The binder covers a surface of a DUF1579 domain-containing protein from Actinomycetes, where strands bearing hydrophobic and charged side chains are bordered by loops with aromatic and acidic ones. It is a 65-residue minibinder with three helices. All structures and binding effects described here are computed, not measured.

Target sequence: MRNEAMERLDVLVGSWRTTLSDAWFLEPPDRKVPGSATIEWLGEAFVVLRWTMDGEDGQAASEMVLVLGRSDTRDAYTALYHDERGVCRVFAMTFDGTNWSLSREDPDMFQRFVAEVEPDRITGRWEASEDQGSTWRKDFDLVFEK

Starting binder: MKRRRKFSEEEKEQIREFIKREVNRLAEEMLAAGSSPGAIAAGVMALFFALQDNYDEAYERLLAQ

Co-folded model of the target and the binder:
């Protein structure tokens, strides 16, 4: 049985086409990179976002995973980022049905994702701070569409 | 055990330029190899996060070039 706070994440669930754009690390600056992601329930307790290329070109996919869960003792969401290097990053997460955010504040880098969620569209951006939150840069926009 | 290091503003700029070069090289190599858009998106994001998340590693790779 899902708790009420986790049930709110059901709006995220689906197969999404994605567009990465306005990335400072890509050339030209207006380059758009289409992709796909899935957001699914894992059993009845967690929501998992997978950014994967599985099955394409017959080769191993590069995969990034976010596992979304909730701490009942802190009354807060947590997202666990994992990629194929075996790296794990812990993000604090907020979601109120429309506004979705992820953030981490590690000694070397602060990082955040901020998005607005609609039934068929998630409009978000990733940002980072190299100076402990004093200044932030946008890394890229990321839009999800059904 | 890796040592954490503070980088000067010049070194951070060098690292950002290195990240840009490597990510765009990967994207072009994947396009040339016929990779799907989804594969390219995943690869680009994964490489970017890997280099941004560990400037010590990114800088070591930069110096090895």
């Amino acid at each position: 049985m899902r708790n009420e706070a986790m049930e709110r994440l059901d709006v995220l669930v689906g197969s999404w086409r994605t567009t990465l754009s306005d990335a400072w690390f890509l050339e030209p600056p207006d380059r758009k990179v289409p992709g796909s992601a899935t957001i699914e329930w894992l059993g009845e307790a967690f929501v998992v976002l997978r950014w994967t290329m599985d099955g394409e070109d017959g080769q191993a996919a590069s995969e990034m995973v976010l596992v979304l869960g909730r701490s009942d003792t802190r009354d807060a969401y947590t997202a666990l980022y994992h990629d194929e290097r075996g790296v794990c990053r812990v993000f604090a997460m907020t979601f109120d049905g429309t506004n979705w955010s992820l953030s981490r504040e590690d000694p070397d880098m602060f990082q955040r994702f901020v998005a607005e969620v609609e039934p068929d569209r998630i409009t978000g951006r990733w940002e980072a701070s190299e100076d402990q939150g004093s200044t932030w840069r946008k890394d890229f926009d990321l839009v999800f569409e059904k | 055990m890796k040592r954490r290091r503070k980088f000067s503003e010049e070194e951070k700029e060098q690292i950002r330029e290195f990240i840009k070069r490597e990510v765009n090289r990967l994207a072009e190599e994947m396009l040339a190899a016929g990779s799907s858009p989804g594969a390219i998106a995943a690869g680009v994001m994964a490489l970017f996060f890997a280099l941004q998340d560990n400037y010590d590693e990114a800088y070591e790779r930069l110096l090895a070039q």

Each step makes one swap in the binder and compares the result with the reference, the best design so far.

## Step 1: Arg16 to leucine

With leucine in place of Arg16, the complex is predicted to form far less readily. In the reference, this helix 1 arginine lies against the target's Trp24 and forms a salt bridge with its Glu130. Leucine cannot pair with a charge, which may explain the loss, but the variant has no reliable pose in which to check this.

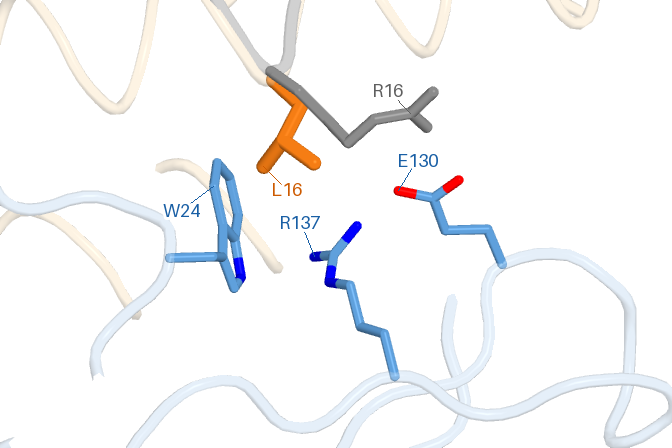
Leucine in place of Arg16, laid onto the earlier pose near target Trp24, Glu130 and Arg137, with the old side chain gray, the new one orange and target residues blue. Only one of the repeated predictions is pictured each time, with dashes for its possible hydrogen bonds; the text counts only contacts that most of the models share.

## Step 2: Ile19 to glutamine

The complex with glutamine in place of Ile19 is likely far looser than the reference complex. Ile19, also on helix 1, rests on the target's Trp24, and a polar amide is presumably a poorer partner for that ring. The variant cannot be placed with confidence, so its contacts are unknown.

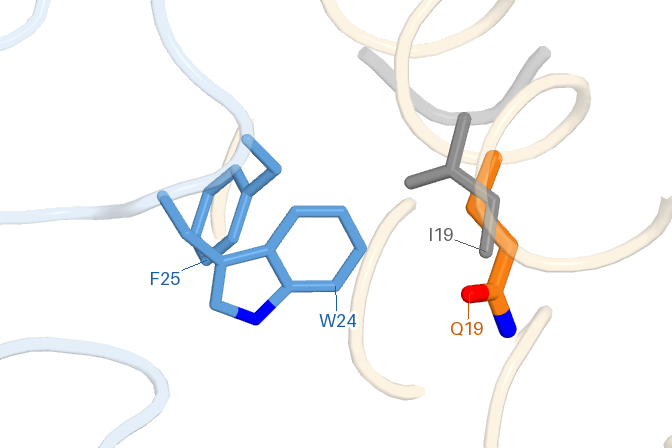
Glutamine in place of Ile19, with target Trp24 and Phe25.

## Step 3: Gln52 to arginine

The variant assessed here has arginine in place of Gln52, and its predicted binding is far stronger. On helix 2, glutamine touches the target's Met109 and hydrogen-bonds to its Arg137 and Asp139. Arginine lies against target Trp24 and forms salt bridges with Glu130 and Asp139. Pairing with both acids appears to outweigh the loss of a salt bridge between binder Arg4 and target Asp108. This variant becomes the reference.

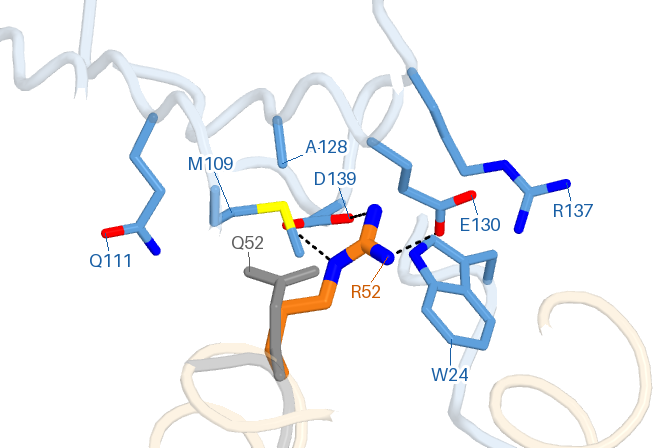
Arginine in place of Gln52, with target residues including Trp24, Met109, Glu130, Arg137 and Asp139.

## Step 4: Lys20 to tryptophan

With tryptophan in place of Lys20, the modelled complex forms much less readily. The helix 1 lysine runs along the target's Phe25 and pairs with its Glu27. Tryptophan removes the charge and adds rigid bulk. Either could be responsible, and no dependable pose emerges to tell them apart.

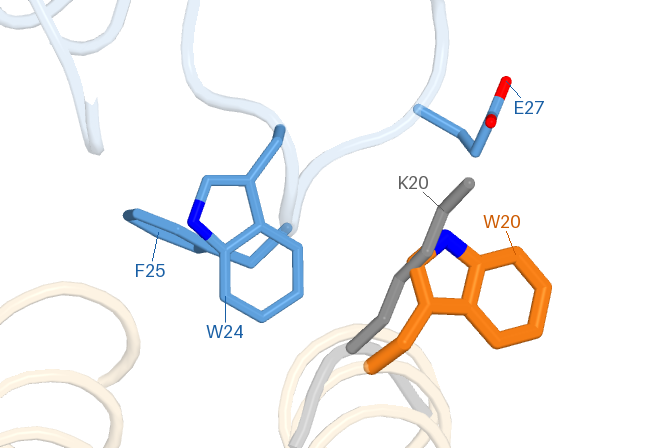
Tryptophan in place of Lys20, beside target Trp24, Phe25 and Glu27.

## Step 5: Leu31 to glutamate

The binder bearing glutamate in place of Leu31 is expected to form a tighter complex, and it becomes the reference. Neither side chain holds a lasting target contact from this helix 1 position, but the pose shifts. Binder Lys12, Arg16 and Ala39 settle against target Glu130, Arg137 and Glu56, respectively, while some packing on the target's Phe25, Leu26 and Trp51 is lost. The benefit therefore seems indirect.

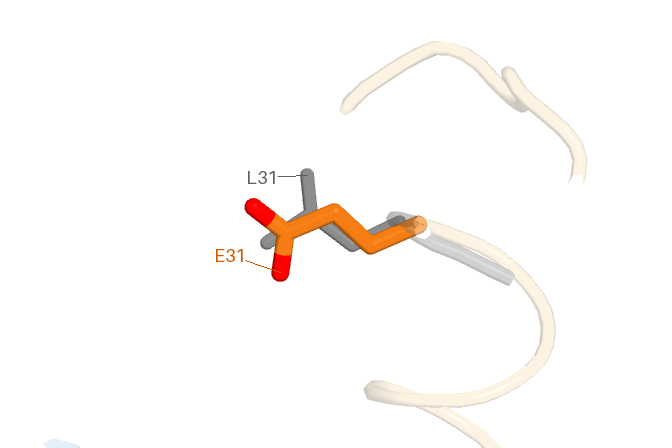
Glutamate in place of Leu31, with the old binder laid onto the new pose and no target residue near enough to draw.

## Step 6: Val23 to phenylalanine

This variant carries phenylalanine in place of Val23, and its computed binding is far weaker. Valine, on helix 1, only grazes the target's Phe25 and Leu26. The new ring does reach Phe25, but the binder moves and gives up the three contacts gained in step 5. The ring may be too large to fit without displacing the helix.

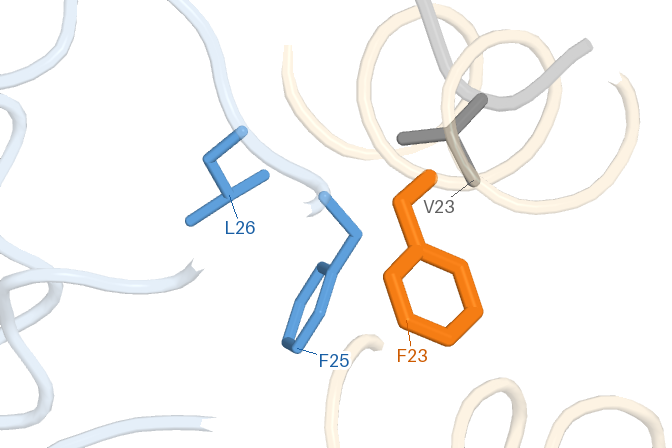
Phenylalanine in place of Val23, near target Phe25 and Leu26.

## Step 7: Arg3 to lysine

With lysine in place of Arg3, the complex is predicted to form about as readily, so the reference stays. The swap preserves the charge in the binder's N-terminal loop, where neither residue engages the target consistently.

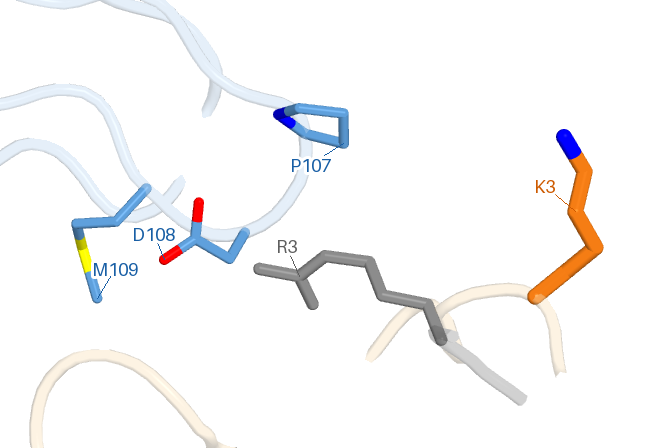
Lysine in place of Arg3, with target Pro107, Asp108 and Met109.

## Step 8: Arg16 to glutamine

The complex with glutamine in place of Arg16 is modelled as far looser. Glutamine keeps the contact with target Trp24 and hydrogen-bonds to Glu130 and Arg137, but the salt bridge to Glu130 is gone. Although the swap removes a positive charge close to the target's Arg137, neutral hydrogen bonds apparently cannot replace the ion pair.

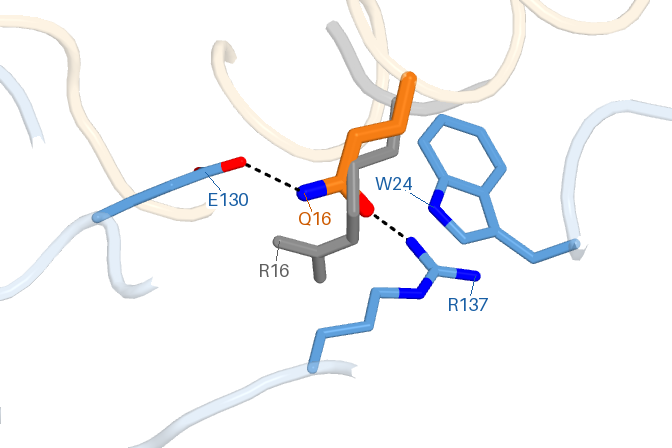
Glutamine in place of Arg16, among target Trp24, Glu130 and Arg137.

## Step 9: Ala41 to glycine

Here the variant has glycine in place of Ala41, and its predicted binding is stronger. Alanine sits against the target's Val33, whereas glycine only brushes Val33 and Met53. One turn along helix 2, binder Met45 gains contact with target Phe140. Removing the methyl group may let the helix seat better on the strands, despite glycine's usual cost to helix stability. The swap is carried forward.

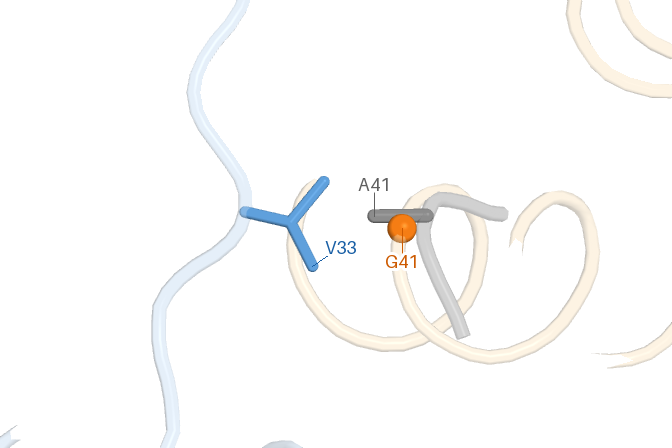
Glycine in place of Ala41, next to target Val33.

## Step 10: Ala42 to glutamine

With glutamine in place of Ala42, the computed complex forms about as readily as before. Alanine lightly touches the target's Met53, Asp54 and Ser62. Glutamine reaches from helix 2 to target Ala61 and hydrogen-bonds to the backbone of Ala60. These contacts may only repay the cost of ordering a flexible side chain, and the swap is not kept.

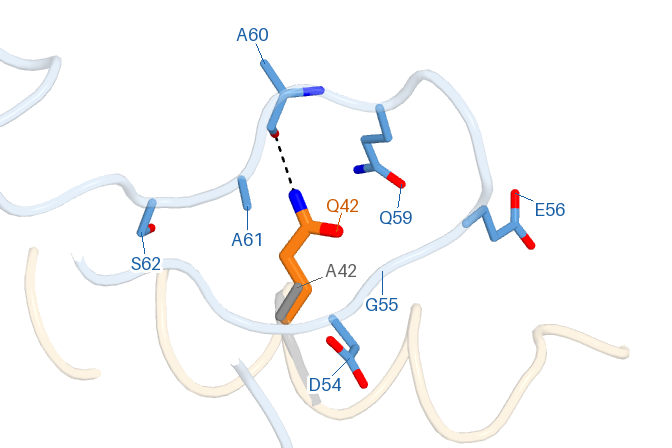
Glutamine in place of Ala42, with target residues including Asp54, Ala60, Ala61 and Ser62.

## Step 11: Phe48 to leucine

The binder bearing leucine in place of Phe48 is expected to form a looser complex. From helix 2, the phenyl ring spans the target's Trp24, Phe25 and Asp139. Leucine reaches only Phe25, and neighboring binder Phe49 loses touch with target Phe140. Hydrophobicity alone seems insufficient without the breadth of the ring.

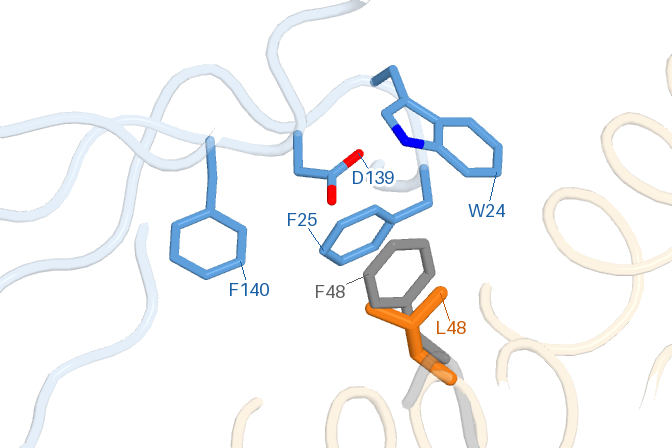
Leucine in place of Phe48, among target Trp24, Phe25, Asp139 and Phe140.

## Step 12: Glu28 to aspartate

The variant with aspartate in place of Glu28 shows predicted binding on par with the reference, which is retained. Neither acid makes a persistent target contact from this part of helix 1, so shortening the side chain probably disturbs little.

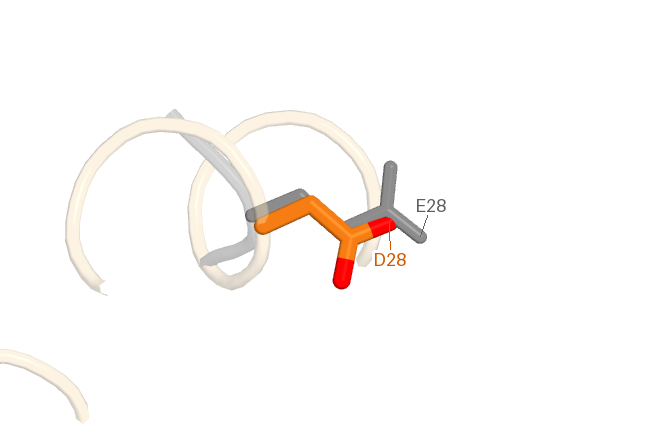
Aspartate in place of Glu28, with no target residue close enough to show.

## Step 13: Phe48 to serine

With serine in place of Phe48, the complex is predicted to form far less readily. Of the ring's three target partners, serine keeps only Phe25. Binder Arg52 also moves against target Asp139, losing its contact with Met109 and its salt bridge to Glu130. The drop is steeper than with leucine, suggesting that bulk here both fills the site and helps position Arg52.

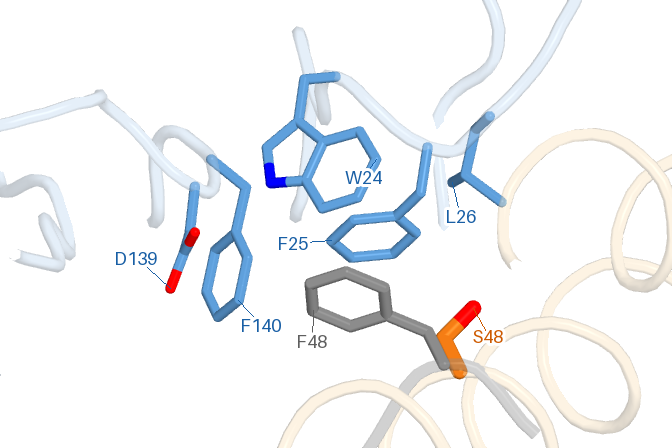
Serine in place of Phe48, with target Trp24, Phe25, Leu26, Asp139 and Phe140.

## Step 14: Arg16 to alanine

The complex with alanine in place of Arg16 is computed to be much looser. Alanine still touches the target's Trp24 but reaches neither Glu130 nor Arg137. Like leucine and glutamine, it lacks a positive charge, which points to the Glu130 salt bridge as the common loss.

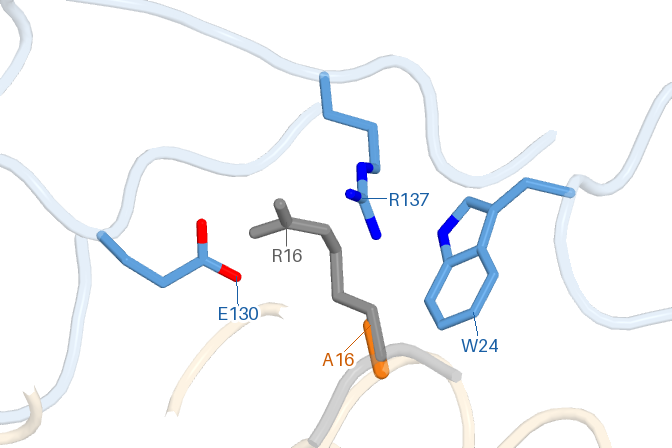
Alanine in place of Arg16, near target Trp24, Glu130 and Arg137.

## Step 15: Glu31 to serine

This step assesses serine in place of Glu31, and modelled binding roughly matches the reference. In the current pose, Glu31 forms a salt bridge with the target's Arg31, while serine has no stable partner. The bridge thus seems dispensable, and the gain in step 5 may owe more to replacing leucine with something polar. Glutamate stays.

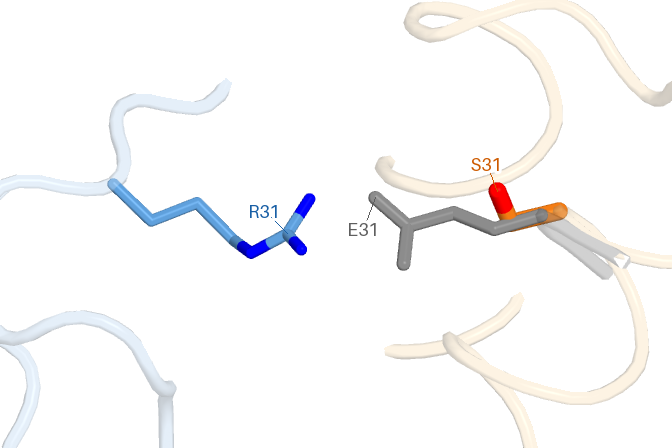
Serine in place of binder Glu31, with target Arg31.

## Step 16: Asp53 to leucine

With leucine in place of Asp53, the complex is expected to form about as readily, and the reference is unchanged. The helix 2 aspartate pairs with the target's Arg85, Arg89 and Arg104 but also sits near its acidic Asp108. Leucine instead rests against target Met109 and Gln111. New packing and relief from charge repulsion plausibly offset the lost salt bridges.

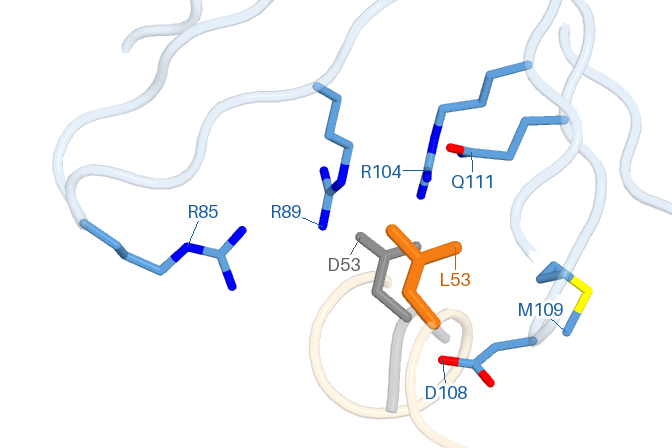
Leucine in place of Asp53, with target Arg85, Arg89, Arg104, Asp108, Met109 and Gln111.

## The final design and the target's preferences

The best design is the one from step 9, with glutamate in place of Leu31, glycine in place of Ala41 and arginine in place of Gln52. Its interface is modelled with confidence, and its predicted binding is far stronger than that of the start.

Final binder: MKRRRKFSEEEKEQIREFIKREVNRLAEEMEAAGSSPGAIGAGVMALFFALRDNYDEAYERLLAQ

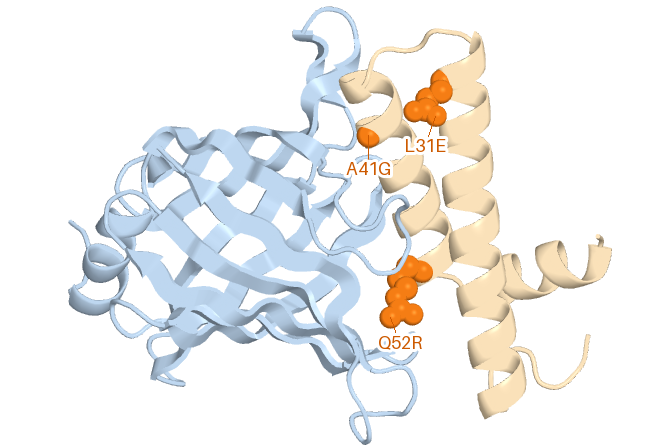
The whole final complex, with the target pale blue, the binder pale orange and side chains that differ from the start as orange spheres.

The predictions favor arginine at binder positions 16 and 52, where both pair with target Glu130 and the latter also with Asp139. Around the target's Trp24 and Phe25, they favor hydrophobic isoleucine at 19, a broad phenyl ring at 48, and lysine at 20, which also reaches target Glu27. Binder Met45 and Phe49 cover hydrophobic strand residues, though no swap tests them.

Compact residues are preferred at binder positions 23 and 41, valine and glycine respectively, and a polar one at 31. Positions 3, 28, 42 and 53 tolerate the swaps tried. The predictions argue against neutralizing position 16, making 19 polar, shrinking 48, or putting a large aromatic side chain at 20 or 23.